The starting design was a 125-residue nanobody directed at a NifU family protein. All structures and binding effects described here were computed, and none should be taken as an experimental result.

Target sequence: MDEVSVAAAVEELRRPLRADGADLVLVRADPRTALVELRLELDGVGCAECILPPERLAEVVADVLRRGIPQEFELVLHDPRIPPA

Starting nanobody: QVQLVESGGGLVQAGGSLRLSCAASGRTDSIYAMGWFRQAPGKEREFVAAISLRSGSTYYADSVKGRFTISRDNAKNTVYLQMNSLKPEDTAVYYCAASRYLLYLIPRPDVYDYWGQGTQVTVSS

In silico complex, binder last:
């Protein structure tokens, strides 16, 4: 997993999210374990019904990252709408 | 429920221009994004452009950047696609689409809930 490709792919997702009051934070990218860890920030959106349900949003985020990151990786996405375990 | 009606398609020579319109009716207070997709024969539906109805932010496929402009008139629940410098590869059925969701990942047709019937755009050399 290439850290430059990860940063670029995350930035492509951040642009539309920030335009509507959300954000996506890169918590860590670990090339040793091929892990990309992200956190959604949704507080600024202002409408719950206008945000994709958590499972669908996770699928879409993963799909976009896979198109921008040529190597295999594991995604951990923290969505504040899902309670902690 | 939301209905979308496209207009403005037609035949045009390469280098020419067309302006597509999409009028939304029904429960339009329930949509947060509108956009355009296109589909050429034998190909999958391809993202063209989208606009957030909340922020006005616009997004474009790389193949149309600098040539196409999406805009909106919220007073009339209408979006427009101004297509300039048209090329034969722009030939397709153009579909208007609307989403109950903000524009998180614009290139994906599965996040759009409502679709128009399509309007044919043909660009001849």
């Amino acid at each position: 997993m290439d850290e430059v490709s990860v940063a670029a792919a995350v930035e492509e997702l951040r642009r539309p999210l920030r335009a509507d009051g959300a954000d996506l934070v890169l918590v860590r990218a670990d090339p040793r374990t091929a892990l990309v860890e992200l956190r959604l920030e949704l507080d600024g959106v202002g409408c719950a019904e206008c945000i994709l349900p958590p499972e669908r949003l996770a699928e879409v985020v993963a799909d976009v990252l896979r198109r921008g990151i040529p190597q295999e990786f594991e995604l951990v996405l923290h969505d504040p709408r899902i309670p902690p375990a | 429920q939301v209905q979308l009606v496209e207009s403005g398609g037609g035949l045009v020579q390469a280098g020419g221009s067309l302006r597509l319109s999409c009028a939304a009716s029904g429960r339009t207070d329930s949509i947060y994004a509108m956009g355009w997709f296109r589909q050429a024969p034998g190909k999958e539906r391809e993202f063209v452009a989208a606009i957030s109805l909340r922020s006005g932010s616009t997004y474009y496929a790389d193949s149309v950047k600098g040539r196409f402009t999406i805009s909106r008139d919220n007073a009339k629940n209408t979006v427009y696609l101004q297509m300039n410098s048209l090329k034969p590869e722009d030939t397709a059925v153009y579909y208007c689409a609307a989403s109950r969701y903000l524009l998180y990942l614009i290139p994906r047709p599965d996040v759009y809930d409502y679709w128009g019937q399509g309007t044919q755009v043909t660009v001849s050399s």

Residues are numbered sequentially along each chain, without an antibody numbering scheme. The nanobody sat across a helical surface and an adjoining loop region of the target. In CDR1, Tyr32 lay against the target's loop residues Cys47 and Cys50. In CDR2, Ser52 and Ser55 hydrogen-bonded to target Asp20, Arg54 to the backbone of Val45, and Tyr59 rested on Pro16.

CDR3 supplied most of the nonpolar contact. Tyr101 covered the target loop from Cys50 to Pro53, Leu102 made a backbone hydrogen bond with Cys50, and Val111 touched Leu52. On the target's helices, Tyr104 met Leu17 and Leu57, Leu105 met Val60, Arg108 formed a salt bridge with Asp63, and the backbone of Asp110 hydrogen-bonded to Arg56. Each trial mutated the best design available at that point, termed the parent.

## Trial 1: Tyr101Asp

Given Tyr101Asp, the variant was expected to fall far short of the parent in binding the target. The tyrosine had covered the target's Cys50, Ile51, Leu52 and Pro53, whereas the variant could not be placed reliably. A short, charged side chain probably suited this nonpolar stretch poorly, offering little surface and being costly to strip of water.

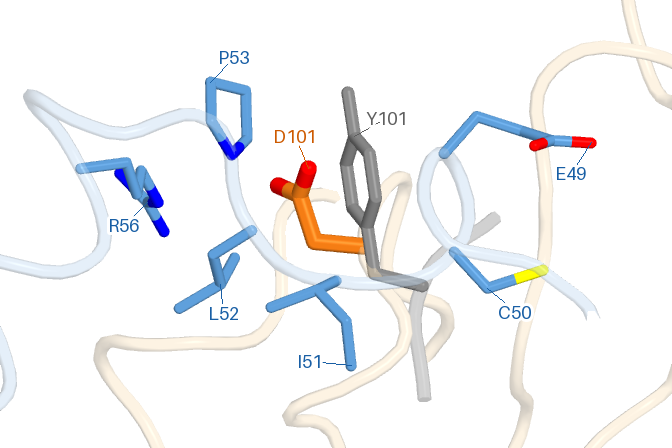
Tyr101Asp beside target residues Glu49 to Pro53 and Arg56, with the old side chain in gray, the new one in orange and the target's residues in blue. Each close-up shows one of several predicted models, with close polar atoms joined by dashes; the text follows the consensus of the predictions, so the two can differ.

## Trial 2: Ser52Arg

With Ser52Arg applied, binding to the target was presumably reduced. The serine's hydrogen bond to target Asp20 gave way to a salt bridge, and the arginine also bonded to the Pro16 backbone. However, the binder's Ser55 lost its bond to Asp20, and Arg54 lost its hold on Val45. The larger residue may have disrupted its CDR2 neighbours at a cost the salt bridge did not repay.

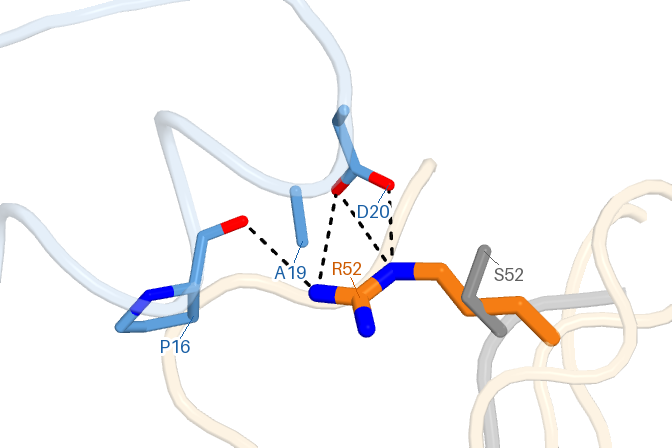
Ser52Arg with target Pro16, Ala19 and Asp20.

## Trial 3: Tyr59Glu/Arg100Leu

With Tyr59Glu/Arg100Leu, the binder appeared in the model to bind less tightly. Tyr59 had rested on target Pro16, while Arg100 had only grazed Glu49 and Cys50. No dependable pose emerged. The pair made the binder more negative, possibly a drawback against an acidic target, but the two effects could not be separated.

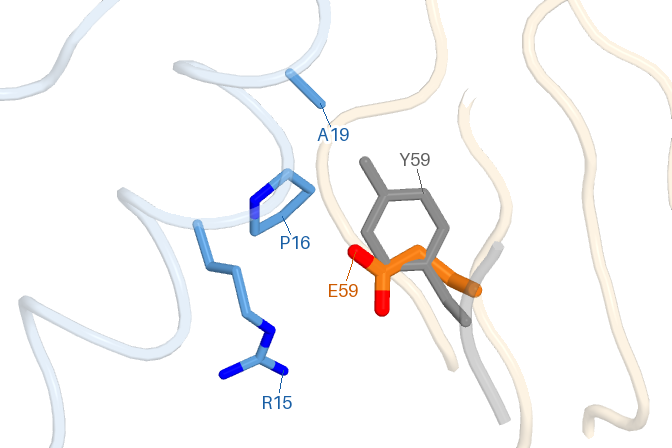
Tyr59Glu with target Arg15, Pro16 and Ala19.

## Trial 4: Tyr32Leu/Val111Tyr

On this prediction, Tyr32Leu/Val111Tyr would make binding weaker. Leu32 kept contact with target Cys50 but no longer reached Cys47, and Tyr111 lay against Arg56 and Val60 instead of Leu52. The binder's Tyr104 also came away from Leu57, and Arg108 from Val60. Either reduced loop coverage or added bulk in CDR3 could have been responsible.

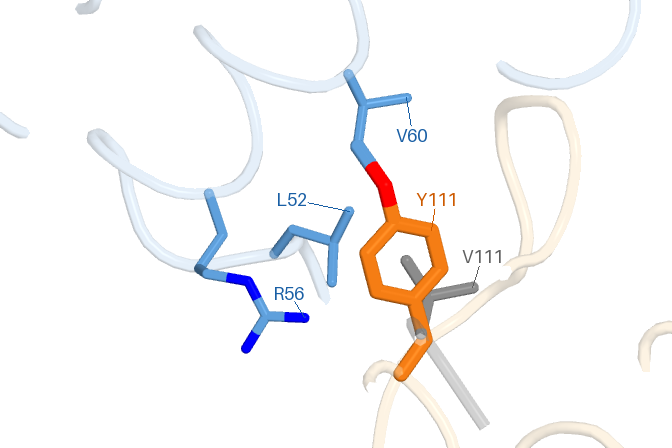
Val111Tyr with target Leu52, Arg56 and Val60.

## Trial 5: Val111Pro

Given Val111Pro, the variant was expected to roughly equal the parent in binding. The valine's contact with target Leu52 was lost, and the proline merely brushed Arg56. Elsewhere, the binder's Pro107 gained contact with Arg67 and Arg108 settled against Asp63, while Arg54 lay less closely on Val45. The valine's contact thus seemed dispensable or readily offset.

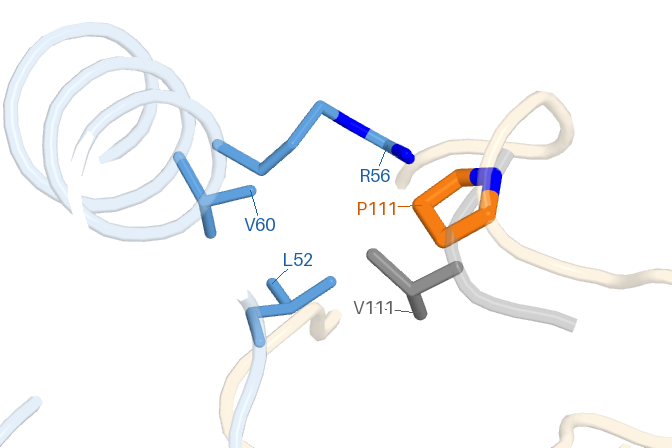
Val111Pro with target Leu52, Arg56 and Val60.

## Trial 6: Tyr101Phe

With Tyr101Phe applied, predicted binding was essentially maintained. Phenylalanine covered the same target stretch, Cys50 to Pro53, although the binder's Arg54 lost its nonpolar contact with Val45. This suggested that the aromatic ring did the work at position 101 and that the hydroxyl added little.

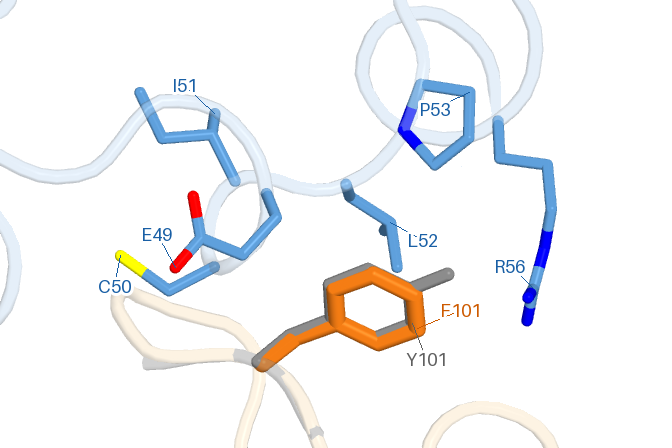
Tyr101Phe with target Glu49 to Pro53 and Arg56.

## Trial 7: Arg100Tyr

With Arg100Tyr, the modelled binder appeared to hold the target less tightly. The arginine had made only glancing contact with target Glu49 and Cys50, yet the variant had no well-defined pose. The contacts did not explain this, though the arginine may have contributed through its charge or by shaping CDR3.

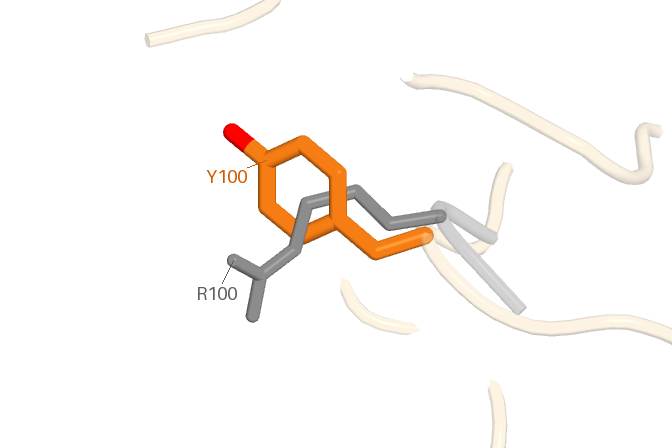
Arg100Tyr, with no target residue near enough to be drawn.

## Trial 8: Ser52Asp/Leu103Phe

On this prediction, Ser52Asp/Leu103Phe would make binding much weaker. Ser52 had hydrogen-bonded to target Asp20, and Leu103 had lightly touched Pro16 and Asp20. The variant's placement was uncertain. Repulsion between the new aspartate and Asp20 was a plausible cause, as was crowding by the phenylalanine, but neither mutation was tested alone.

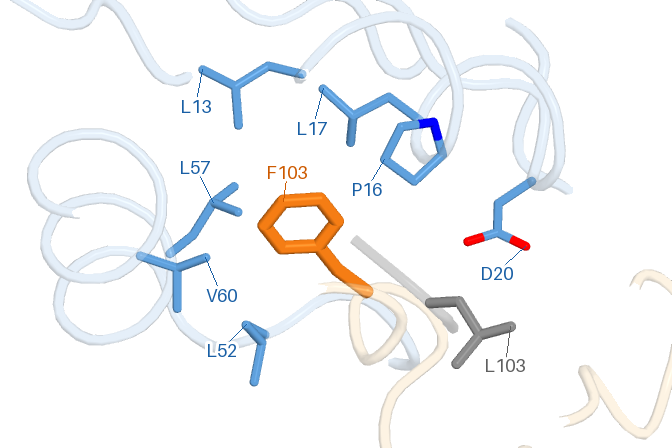
Leu103Phe among target Leu13, Pro16, Leu17, Asp20, Leu52, Leu57 and Val60.

## Trial 9: Arg100Tyr/Asp110Ser

Given Arg100Tyr/Asp110Ser, the variant was expected to bind far less well than the parent, and no trustworthy pose was obtained. The deficit was larger than for Arg100Tyr alone, suggesting an added cost from Asp110Ser. Asp110 had bonded to target Arg56 through its backbone, which serine retains, so the side chain may have mattered for loop shape or for attraction to that arginine.

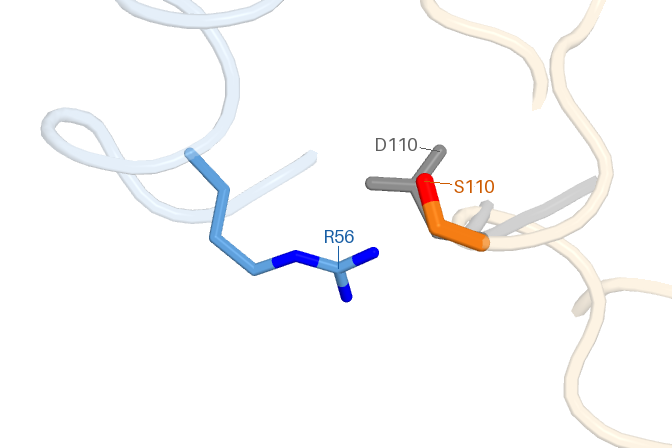
Asp110Ser with target Arg56, the variant being overlaid on the parent's pose.

## Trial 10: Ser52Met/Leu105Ile

With Ser52Met/Leu105Ile applied, binding was presumably diminished. Methionine could not reproduce the serine's hydrogen bond to target Asp20, and Ile105 skimmed Pro16 where the leucine had rested on Val60. The binder's Arg54 again lost its grip on Val45, as with Ser52Arg. That recurrence hinted that bulk at position 52 disturbed CDR2, although the isoleucine may have shared the blame.

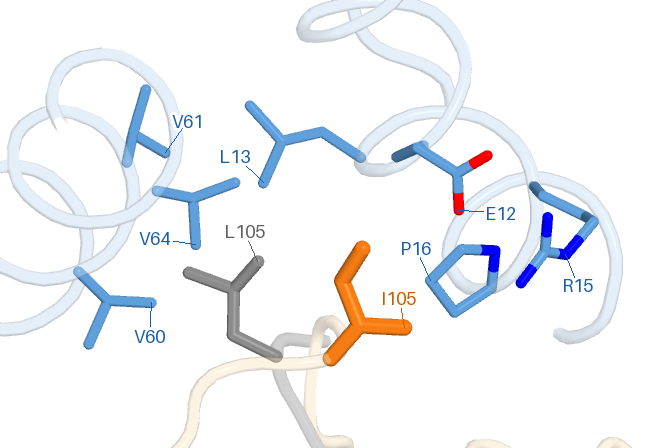
Leu105Ile with nearby target residues including Leu13, Pro16, Val60 and Val64.

## Trial 11: Tyr101Ile/Tyr104Ile

With Tyr101Ile/Tyr104Ile, the binder appeared by prediction to bind less tightly. Ile101 reached target Cys50 and Leu52 but not Ile51 or Pro53. Ile104 made no consistent contact in place of the tyrosine's with Leu17 and Leu57, and the binder's Tyr32 left Cys47. Leu103, Leu105 and Ile106 found new contacts with target Leu17, Pro16 and Val60, respectively, which apparently did not make up for the lost rings.

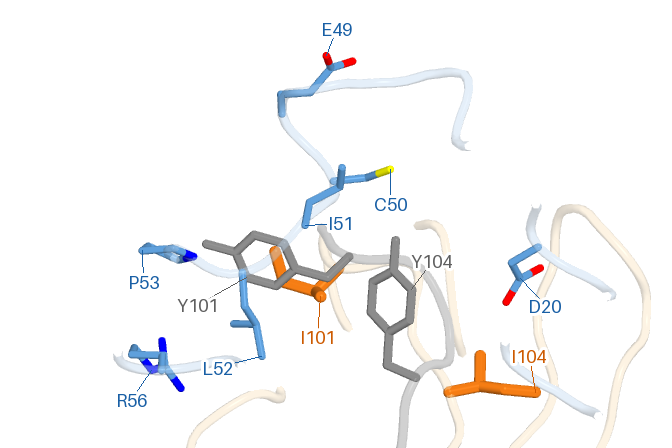
Tyr101Ile/Tyr104Ile with target Asp20, Glu49 to Pro53 and Arg56.

## Trial 12: Leu105Pro

On this prediction, Leu105Pro would leave binding little different. The proline lay against target Pro16, whereas the leucine had contacted Val60. One nonpolar contact seemed to substitute for the other, implying that position 105 was not tied to Val60.

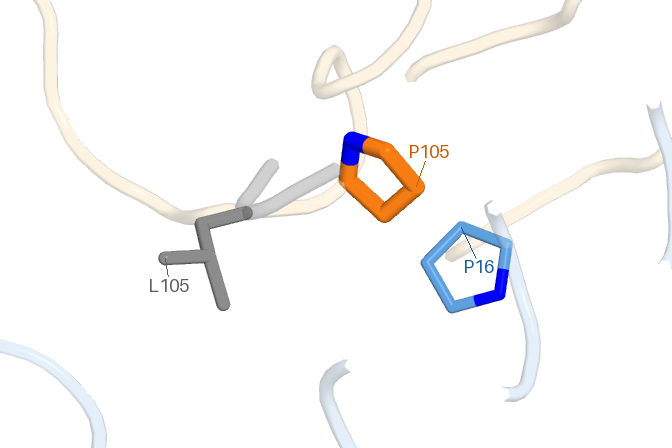
Leu105Pro with target Pro16, the parent being overlaid on the new pose.

## Trial 13: Tyr101Ile

Given Tyr101Ile alone, the variant was expected to trail the parent in binding. The tyrosine's contacts with target Cys50 to Pro53 could not be compared with new ones because the pose was unresolved. Since phenylalanine had been tolerated, nonpolar character alone seemed insufficient, and a broad, flat ring probably fitted this loop better than a branched chain.

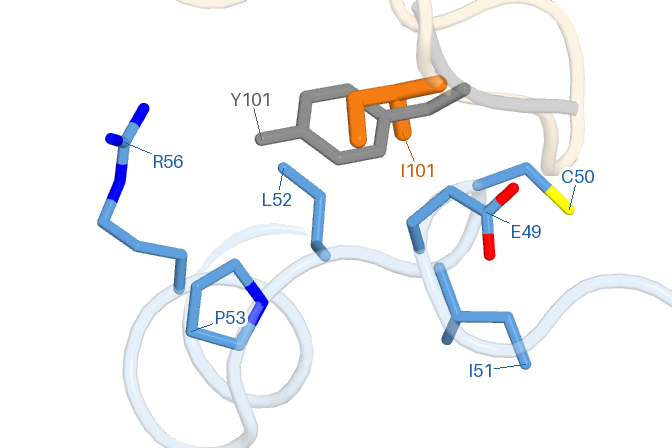
Tyr101Ile with target Glu49 to Pro53 and Arg56.

## Trial 14: Tyr104Asp

With Tyr104Asp applied, computed binding was reduced. The tyrosine had lain against target Leu17 and Leu57, whereas the aspartate only grazed Leu52, and the binder's Tyr32 lost Cys47. A small carboxylate was probably a poor replacement for a ring between leucines, particularly near the target's Asp20.

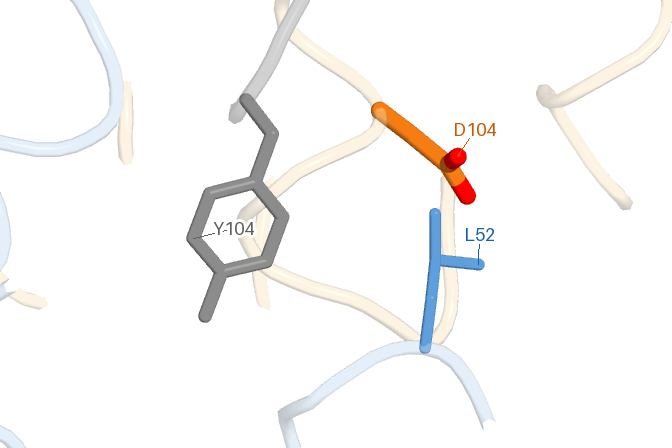
Tyr104Asp with target Leu52, the parent being overlaid on the new pose.

## Trial 15: Arg54Lys/Leu102Phe

With Arg54Lys/Leu102Phe, the binder appeared in the model to bind more loosely, and its pose shifted. Lys54 lacked the arginine's hold on target Val45 and scarcely reached Asp20. Phe102 kept the backbone bond to Cys50 and added contacts with Val45 and Ile51. The binder's Tyr104 left Leu17 and Leu57, Leu105 moved from Val60 to Pro16, and Leu103 and Ile106 picked up Leu52 and Val60. The gains apparently did not cover the losses, though neither mutation could be singled out.

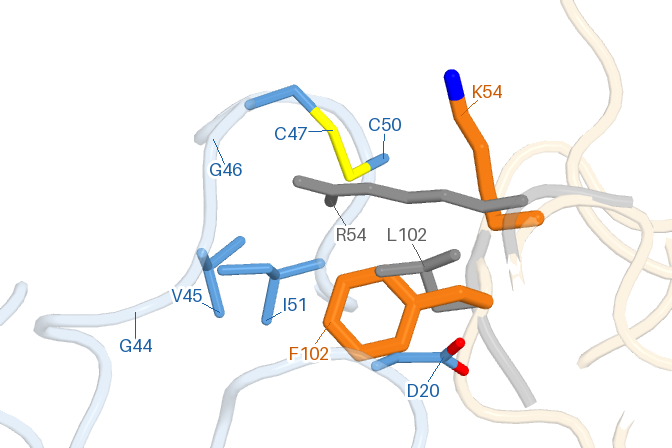
Arg54Lys/Leu102Phe with target Asp20, Gly44 to Cys47, Cys50 and Ile51.

## Trial 16: Tyr101Gly/Leu105Gly

On this prediction, Tyr101Gly/Leu105Gly would weaken binding. The mutations removed the side chains that had met the target's Cys50 to Pro53 stretch and Val60, and the variant had no convincing placement. Lost nonpolar surface and a more flexible CDR3 were both likely contributors.

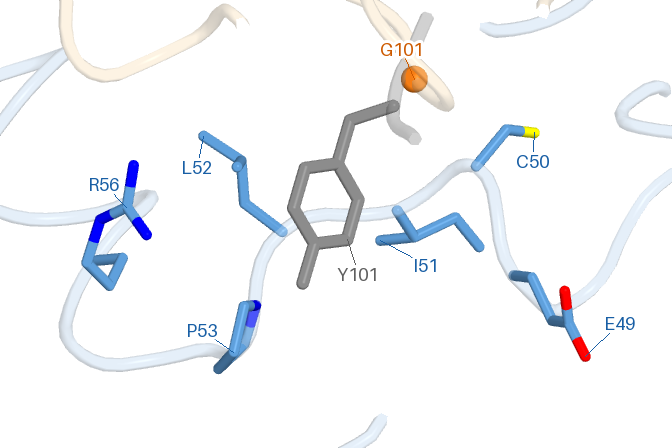
Tyr101Gly with target Glu49 to Pro53 and Arg56.

## Trial 17: Leu105Phe

Given Leu105Phe, the variant was expected to surpass the parent in binding the target. The pose shifted, and in place of the leucine's contact with target Val60, the phenylalanine lay across Leu13, Pro16 and Leu17. The binder's Tyr32 gained a hydrogen bond to Asp20 and Leu103 met Leu52, while Ser52 lost its bond to Asp20 and Arg54 its bond to Val45. The ring probably covered this nonpolar helical patch more fully than proline or isoleucine, which had reached only Pro16. This variant became the parent.

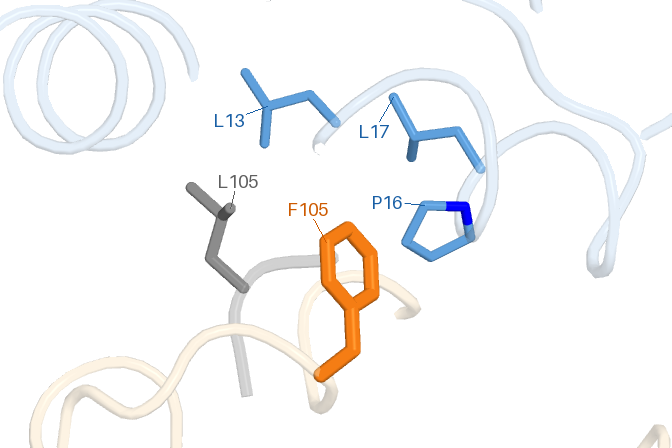
Leu105Phe with target Leu13, Pro16 and Leu17, the previous parent being overlaid on the new pose.

## Trial 18: Ser57Trp/Tyr59Val

With Ser57Trp/Tyr59Val applied, binding was presumably enhanced beyond that of the Leu105Phe parent. Ser57 had scarcely touched target Ala19, whereas the tryptophan spread over Arg15, Pro16 and Ala19. Val59 gave up the tyrosine's contact with Pro16. Ser52 regained its bond to Asp20, and Arg54 bonded to the backbones of Asp20 and Val45, while Tyr32 left Asp20 and Leu102 left Val45. The indole may have taken over the helix face as the smaller valine made room, but only the pair was tested. Both mutations were carried forward.

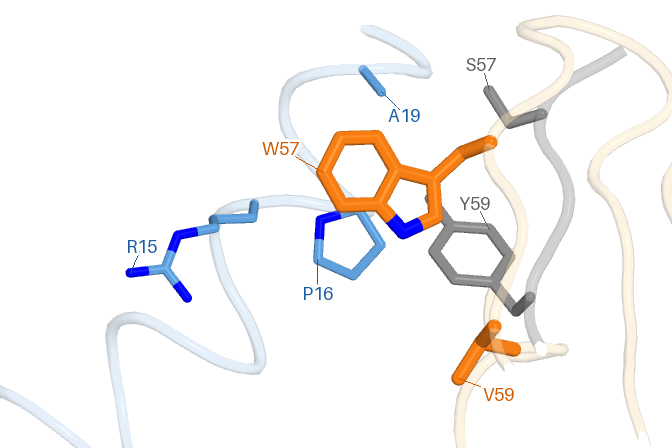
Ser57Trp/Tyr59Val with target Arg15, Pro16 and Ala19.

## Trial 19: Arg54Phe

With Arg54Phe, the binder appeared by prediction to bind far less tightly than the new parent. The arginine had lain against target Asp20 and Val45 and hydrogen-bonded to both backbones, and without it no reliable pose was found. Phenylalanine cannot donate such bonds. Together with the lysine's earlier failure to hold Val45, this suggested a need for arginine's reach and multiple donors.

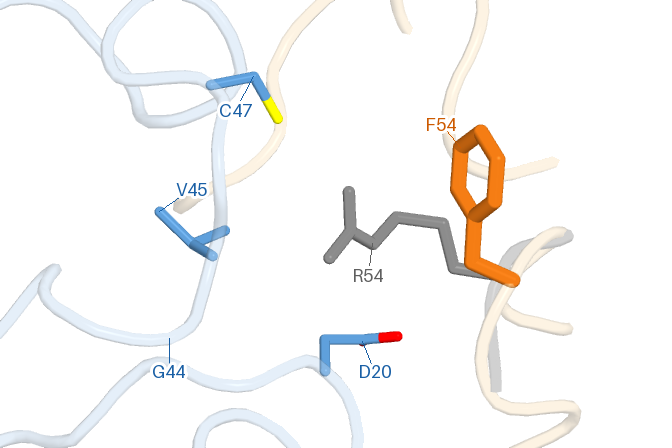
Arg54Phe with target Asp20, Gly44, Val45 and Cys47, the variant being overlaid on the parent's pose.

## Final design

The best design overall was that of trial 18, carrying Ser57Trp/Tyr59Val/Leu105Phe. It was predicted to bind far better than the starting nanobody, with a confidently modelled interface.

Final nanobody: QVQLVESGGGLVQAGGSLRLSCAASGRTDSIYAMGWFRQAPGKEREFVAAISLRSGWTVYADSVKGRFTISRDNAKNTVYLQMNSLKPEDTAVYYCAASRYLLYFIPRPDVYDYWGQGTQVTVSS

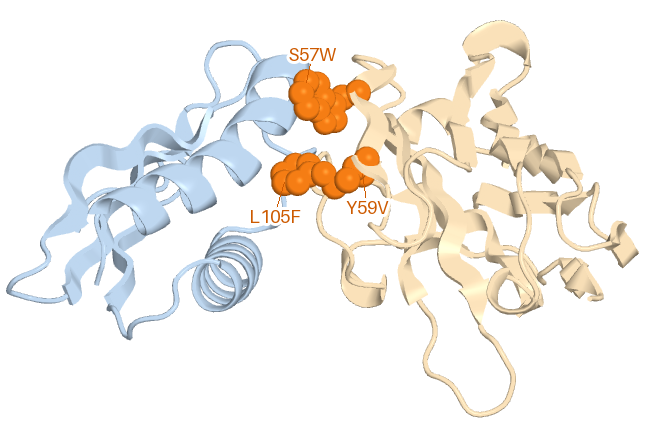
The final complex, with the target in pale blue, the binder in pale orange and the side chains that differ from the start as orange spheres.

## What the predictions favored

The predictions favored aromatic cover on two parts of the target. The Cys50 to Pro53 loop suited tyrosine or phenylalanine at binder position 101, flanked by Tyr32 and the backbone bond from Leu102. The helix face from Leu13 to Ala19 suited Phe105 and Trp57, the latter tested only alongside Val59. Nonpolar contact continued through the binder's Leu103, against Ile51, Leu52 and Leu57, and Ile106, against Val60 and Val64.

Target Asp20 was the polar centre, favoring a small hydroxyl side chain at position 52 and an arginine at 54 that also reached Val45. The binder's Ser55 and Tyr104 bonded to Asp20 as well in the final model. At the edge, Arg108 paired with target Glu59 and Asp63, and the Asp110 backbone with Arg56.

The predictions argued against acidic residues facing the nonpolar patches or Asp20, bulk at position 52, and giving up the rings at 101 and 104. They also disfavored replacing Arg54 or Arg100, even though Arg100 made little direct contact.